# Designing a minibinder against SepF

The target is the cell division protein SepF from Clostridiaceae.

Target sequence: EEAIEPVIQNKKNNKVVNIHTSSSAKVTITKPVAYEEATEICDALKNRRIVLVNTTALEIRIAQRLLDFISGSCYALGGELQEIETGVYILSPSNVEVTNELKSELSSKALFSWTK

Starting binder: SERDERIMARAKEIMQSYYNRNGHNMELAYILFLTLLVIVDAKYGISEEFEKRMEREFEKILAQ

Here is the predicted structure of the unmutated complex.
Amino acid sequence: EEAIEPVIQNKKNNKVVNIHTSSSAKVTITKPVAYEEATEICDALKNRRIVLVNTTALEIRIAQRLLDFISGSCYALGGELQEIETGVYILSPSNVEVTNELKSELSSKALFSWTK
Amino acid sequence: SERDERIMARAKEIMQSYYNRNGHNMELAYILFLTLLVIVDAKYGISEEFEKRMEREFEKILAQ
Repeated sequence: EEAIEPVIQNKKNNKVVNIHTSSSAKVTITKPVAYEEATEICDALKNRRIVLVNTTALEIRIAQRLLDFISGSCYALGGELQEIETGVYILSPSNVEVTNELKSELSSKALFSWTK
Repeated sequence: SERDERIMARAKEIMQSYYNRNGHNMELAYILFLTLLVIVDAKYGISEEFEKRMEREFEKILAQ
């Protein structure tokens, strides 16, 4: 029962959560406040981590620049970038298929009608 | 608040349904949980207290 032993490093905008000791998927959660954080996001993907990016703390022009950088890096690394909610993106490494299951689950509008 | 209660109720429903449909797969459940946290924070802005409460509810689901 060590599947829920998260290692949370509470840096200002980042957290790393270990999900399973036996199958070792890691998720990095980030809410960048500056364009320069784009490289840290790409480094996480390079290290085979799933990255959840909340861009809503960025000015819209800066968010677009960050997303363009990440998109290019994601392509080069063989990963996948998807918007799963307005301003929220999931980056997955090429060896992770959980994103497709999550995408299917999360693209249902009924699941995210939080007020209705 | 009432908004927070509705968000929590909906999040619990989603987490429970996904966990059940995926054969109690803890890795997938945990990834969904983290994804929901990020989505809810992005849409509504949530406090650390709300986040910890949602984590506790998720842990209850896993303990079933």

All the structures and binding effects that follow are computed, not measured.

## Around the target's tail and its neighboring helix

We begin with Arg10Glu and Ile39Thr, which leave predicted binding about the same, so the starting design remains our baseline. Binder position 10, in the first helix, trades a hydrogen bond to the target's Ala110 backbone for one to Trp114. In the second helix, the smaller Thr39 keeps target Glu85 but exchanges Ile84 and Phe112 for Leu111. Gains and losses may cancel.

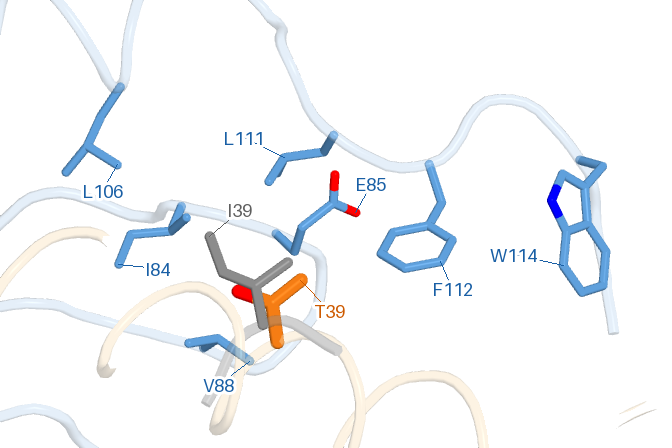
Ile39Thr near Ile84, Glu85, Leu111 and Phe112, with the old side chain gray, the new one orange and target residues blue. Only one of the repeated predictions is pictured each time, with dashes for its possible hydrogen bonds; the description keeps to bonds found in a majority of the models.

Next come Arg21Lys and Asn22Leu, and this design is predicted to bind better. Lys21 preserves the salt bridge to target Glu105 and also packs against it. In the adjoining loop, Asn22 only grazed target Glu101, whereas Leu22 rests on Glu105, whose stalk offers some nonpolar surface. The pose also shifts: binder Arg10 hydrogen-bonds to the target's Ser113 backbone, and binder Asn25 to Glu101. We cannot divide the credit, and both mutations enter the baseline.

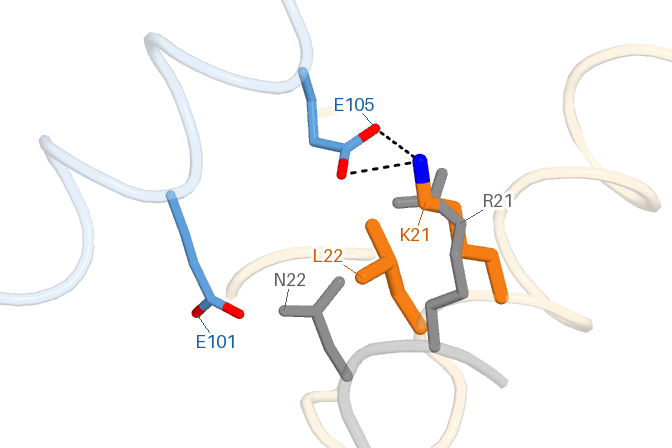
Arg21Lys and Asn22Leu beside target Glu101 and Glu105.

With Asn25Gln and Ile31Leu, computed binding hardly moves, and neither is kept. The longer Gln25 loses the loop's hydrogen bond to target Glu101. Leu31 swaps target Val27 for Ile50 while staying on Val98 and Leu102, suggesting that this greasy patch accepts either shape.

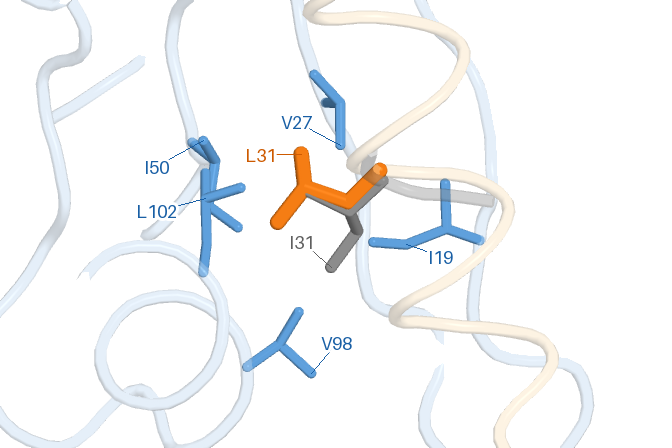
Ile31Leu among target Val27, Ile50, Val98 and Leu102.

Ile7Leu with Ile39Leu is expected to hurt, and we set the pair aside. Binder position 7 still lies on target Trp114, and Leu39 adds target Ile84 and Val88 to its partners. Elsewhere, binder Lys21 and Lys43 lose packing on Glu105 and Trp114, respectively. Local gains may have a cost further away.

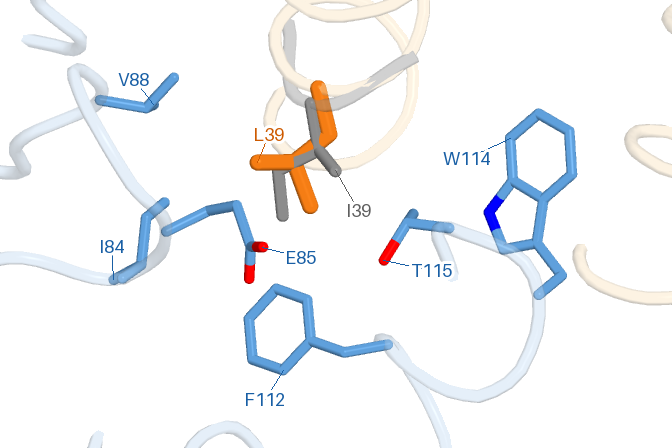
Ile39Leu with target Ile84, Glu85, Val88 and Phe112.

## Along the target's strands and their edges

Leu34Met and Asp41Ser, both in the second helix, are predicted to diminish binding sharply, so the baseline stands. Met34 retains target Val17 and Ile29 but loses Val27. Ser41, short and uncharged, gives up aspartate's salt bridge to target Lys31 and hydrogen bond to Asn54. Either loss could matter.

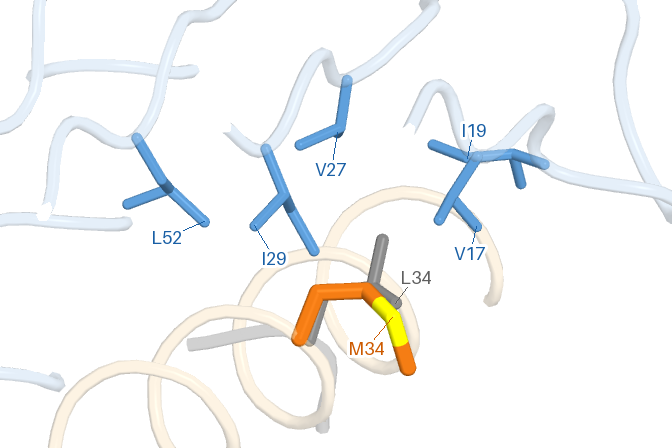
Leu34Met beside target Val17, Val27 and Ile29.

Now take Glu27Phe and Leu36Val: predicted affinity is essentially unchanged, and we keep neither. Glu27 sat against target Ala25, and the ring extends that contact to Ile19 and Val98. Meanwhile the shorter Val36 withdraws from target Trp114 and only brushes Phe112, perhaps offsetting the gain.

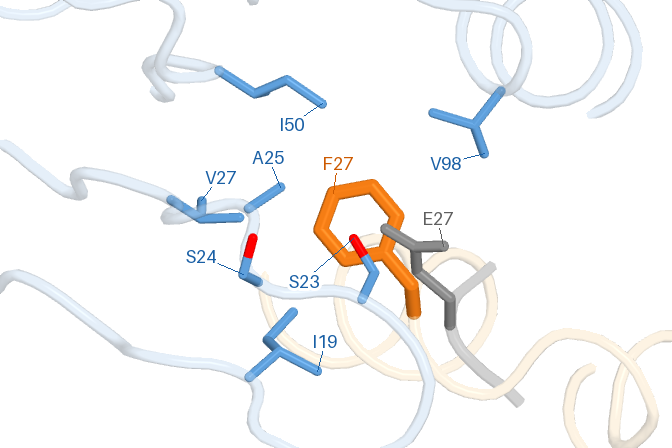
Glu27Phe near target Ile19, Ala25 and Val98.

For Tyr44Lys with Glu51Trp, computed binding goes down, and both are dropped. Tyr44 lightly touched target Trp114 and Lys116, while Lys44 hydrogen-bonds to the Thr115 backbone. In the third helix, Trp51 replaces a salt bridge to target Lys15 with packing on Lys15 and Ile29. The new contacts apparently cannot repay that loss, along with the binder's lost packing on target Glu105 and hydrogen bond to Ser113.

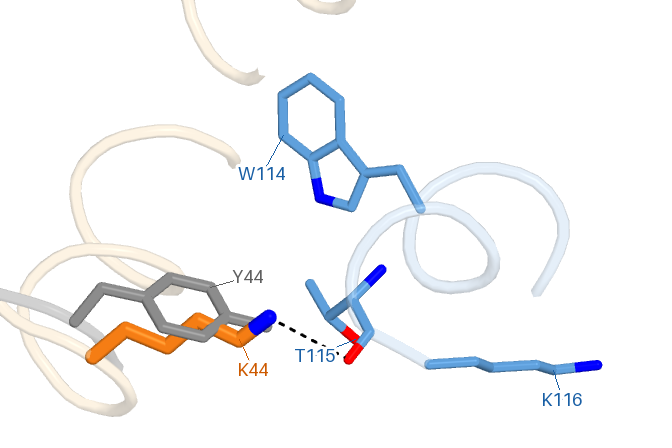
Tyr44Lys beside target Trp114, Thr115 and Lys116.

Glu27Leu plus Leu34Ile is expected to reduce affinity and is not adopted. Leu27 moves from target Ala25 to Ile19, Thr21 and Val98. Ile34, like methionine before it, loses target Val27, which hints that leucine's shape suits this strand.

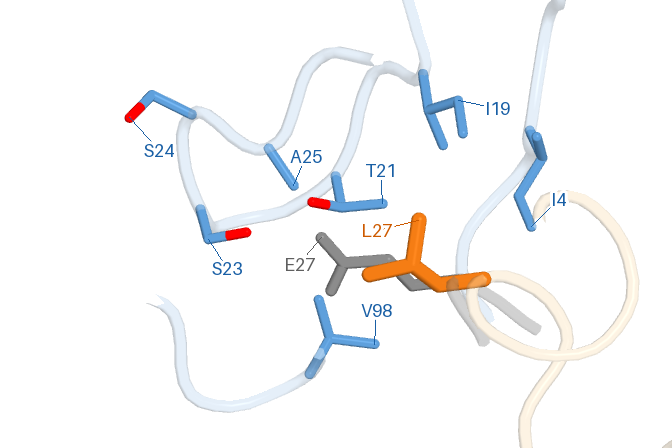
Glu27Leu near target Ile19, Thr21, Ala25 and Val98.

## Between Glu85 and the target's tail

The Lys43Asp and Glu55Asp design is predicted to bind worse, leaving the baseline in place. Lys43 formed a salt bridge with target Glu85 and lay against Trp114. Aspartate loses both and puts negative charge beside negative charge. Binder Glu55 only skimmed target Ile8, and Asp55 has no lasting contact, so the charge reversal is the likelier cause.

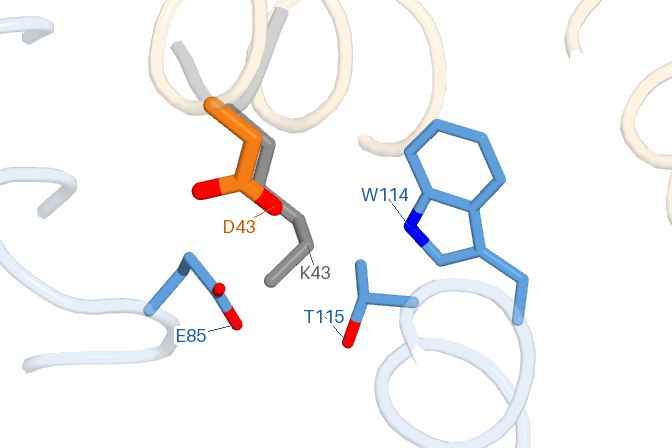
Lys43Asp beside target Glu85 and Trp114.

Arg10Leu and Leu22Met are predicted to diminish binding, and we discard them. Met22 packs on target Glu105 as leucine did. Leu10 stays on target Trp114, but its side chain cannot hydrogen-bond to the Ser113 backbone, a plausible cost.

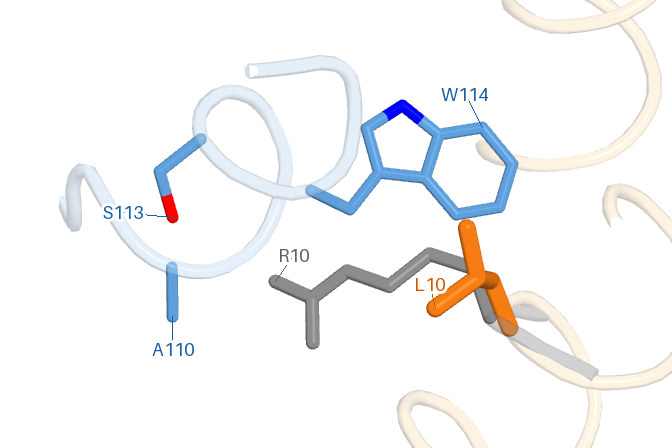
Arg10Leu with target Ser113 and Trp114.

Ser17Lys and Ala29Leu together are predicted to boost binding, and both join the baseline. The contacts do little to explain it. Neither old residue steadily touched the target; now Lys17 just reaches target Ala110, and Leu29 still has no stable partner. They might steady the binder's helices, but that is conjecture.

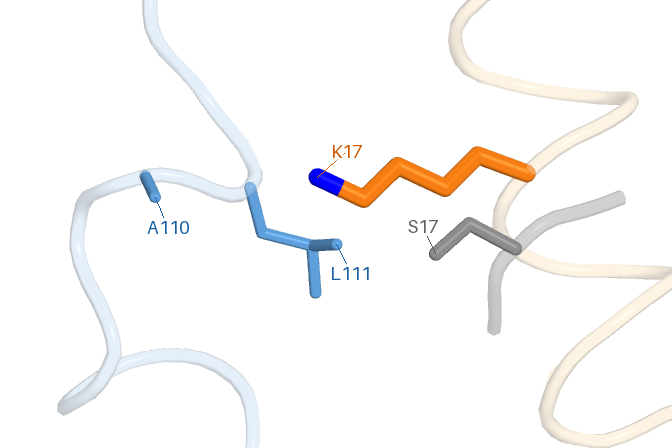
Ser17Lys near target Ala110 and Leu111.

## The hydrophobic middle and its rim

Thr35Val with Lys52Glu makes little predicted difference, so neither stays. Valine, similar in shape to threonine, keeps target Leu52 and trades Phe112 for Leu111, suggesting the hydroxyl is dispensable. Binder position 52 has no steady target contact with either charge.

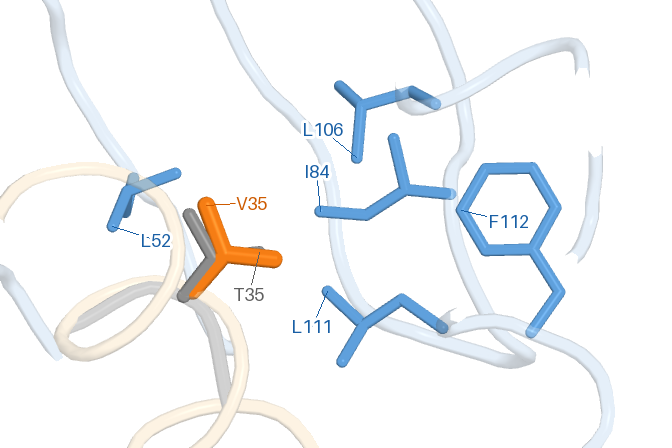
Thr35Val among target Leu52, Leu111 and Phe112.

Computed binding also holds level with Tyr18Met and Leu28Ile, and the baseline is unchanged. Met18 covers target Leu111 as tyrosine did. Ile28 stays on target Glu101 and exchanges Leu102 for Val98, one nonpolar neighbor for another.

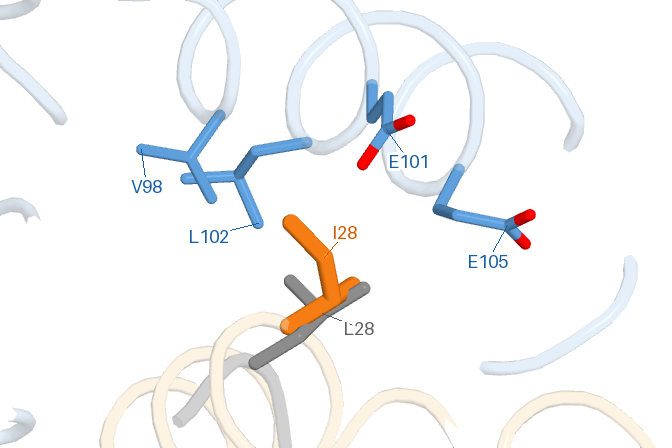
Leu28Ile beside target Val98, Glu101 and Leu102.

Ala42Gln and Lys43His are expected to hurt badly and are not carried forward. No reliable pose emerges, so we cannot read the new contacts. Ala42 sat just within reach of target Asn54, Thr56 and Val88, where glutamine may be too large. Histidine, shorter and mostly neutral, would poorly replace lysine's bridge to target Glu85.

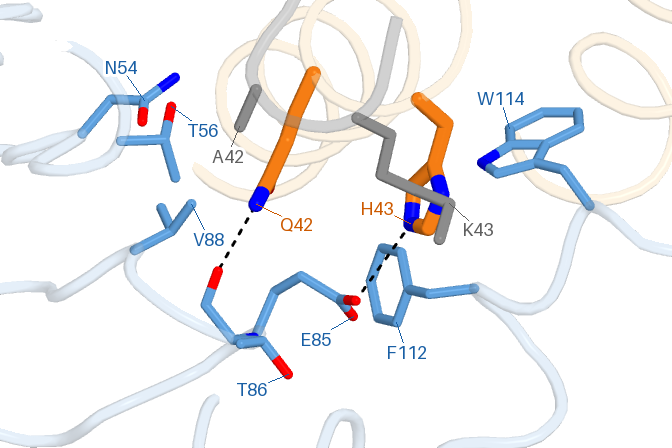
Ala42Gln and Lys43His with target Asn54, Thr56, Glu85 and Val88.

Tyr18Met and Lys52Glu return as a pair, with no appreciable change in predicted binding, and the baseline holds. Met18 again lies on target Leu111, while binder Glu52 finds no regular partner. Position 18 seems to manage without an aromatic ring.

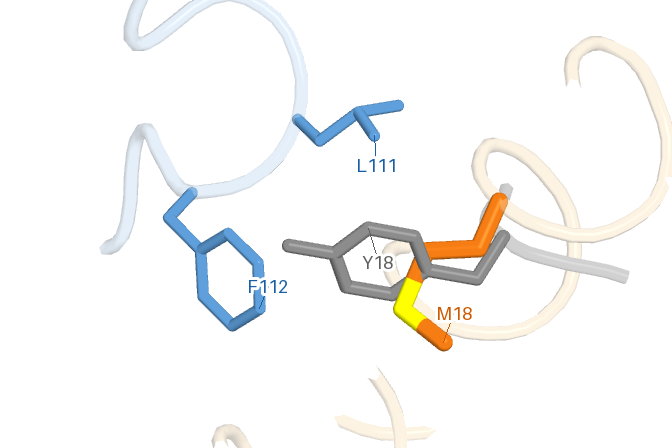
Tyr18Met beside target Leu111 and Phe112.

## The second helix and the Trp114 patch

With Arg10Asn and Ala42Tyr, computed binding goes down steeply, and we keep neither. Asn10 remains on target Trp114 but loses the Ser113 hydrogen bond. Tyr42 presses against target Thr56, Glu85 and Val88, while binder Val38 loses Val88, Ile39 loses Glu85, and Asp41 loses its bridge to Lys31. The ring may wedge the helix away, consistent with the glutamine result.

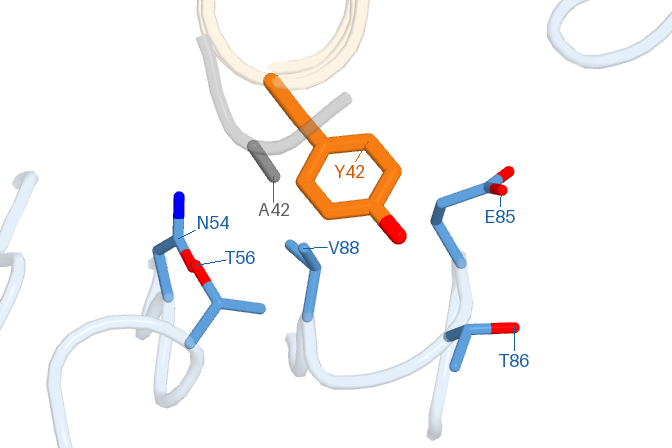
Ala42Tyr against target Thr56, Glu85 and Val88.

Ile39Trp with Glu59Gln is predicted to bind worse and is set aside. Binder position 59 has no steady contact before or after. Trp39 keeps target Glu85 but leaves Phe112 for Trp114 and Thr115, and binder Lys43 loses both Glu85 and Trp114. The bulky ring appears to displace its neighbor.

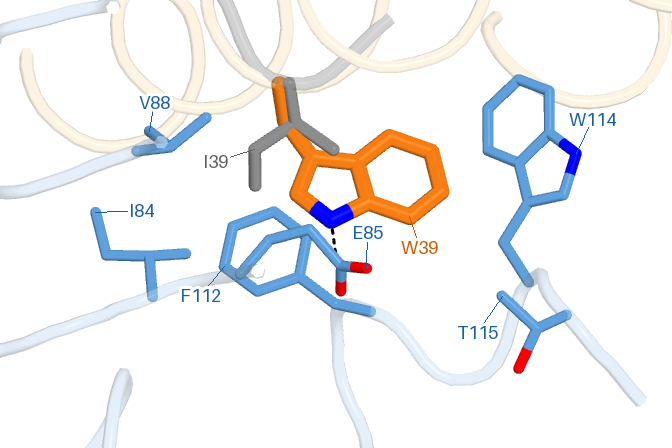
Ile39Trp near target Glu85, Phe112, Trp114 and Thr115.

Ile7Ala and Leu34Met are expected to reduce affinity, so the baseline remains. Ala7 scarcely reaches target Trp114, which isoleucine packed against. Met34 once more loses target Val27 while keeping Ile29. Both changes thin the hydrophobic contact.

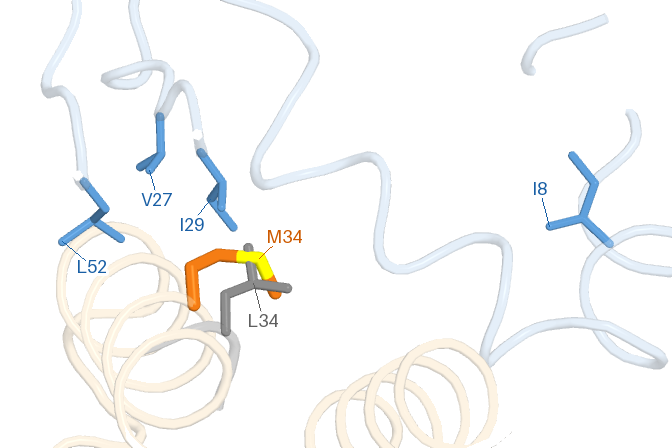
Leu34Met with target Val27 and Ile29.

Ile39Gln and Lys43Glu are predicted to diminish binding greatly, and both are dropped. Gln39 adds packing on target Ile84 and Leu111 and hydrogen-bonds to the Leu111 and Phe112 backbone, though it stops packing on Phe112. Glu43 turns the salt bridge with target Glu85 into a like-charge encounter. As with aspartate, repulsion probably contributes, and the new hydrogen bonds do not compensate.

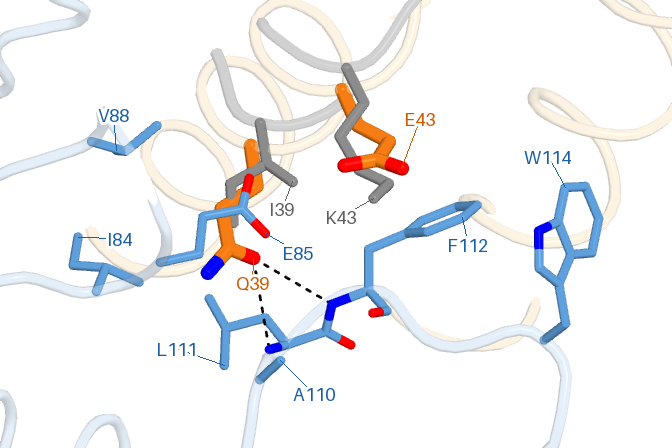
Ile39Gln and Lys43Glu near target Glu85, Leu111 and Phe112.

## What SepF wants from a binder

The best design carries Ser17Lys, Arg21Lys, Asn22Leu and Ala29Leu. It is predicted to bind better than the start, with a confidently modelled interface.

Final binder: SERDERIMARAKEIMQKYYNKLGHNMELLYILFLTLLVIVDAKYGISEEFEKRMEREFEKILAQ

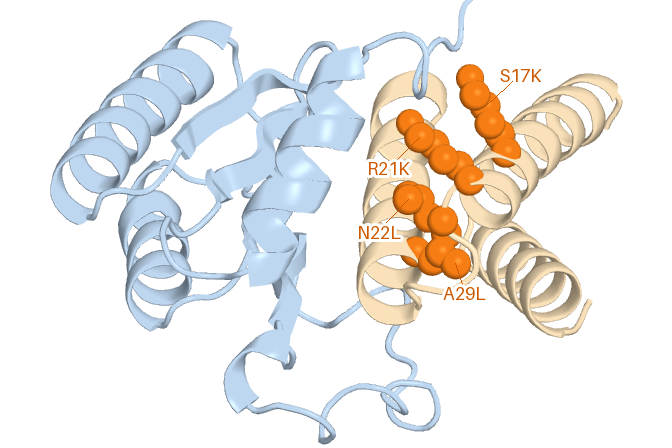
The whole final complex, with the target pale blue, the binder pale orange and side chains that differ from the start as orange spheres.

Because the mutations came in pairs, lessons about single positions are inferences. The predictions favor a hydrophobic second helix, with binder Leu34 on target Val27 and Ile29, Val38 on Ile29, Leu52 and Val88, and Leu28, Ile31 and Leu32 on Leu102. Binder positions 35 and 39 seem to suit compact, beta-branched side chains, while 18, 28 and 31 tolerate other nonpolar shapes. Target Trp114 is covered by binder Ile7, Ile14, Val40 and Tyr44, with a hydrogen-bonding residue such as Arg10 alongside.

Around that core, the predictions favor complementary charges: binder Lys21, supported by Leu22, at target Glu105, Asp41 at Lys31, and Lys43 at Glu85. They also favor Lys17 with Leu29, for unclear reasons. In the binder, they argue against replacing Leu34 or Ile7, placing tryptophan at 39, enlarging Ala42, or putting an acid at 43, even when the design gains contacts in the process.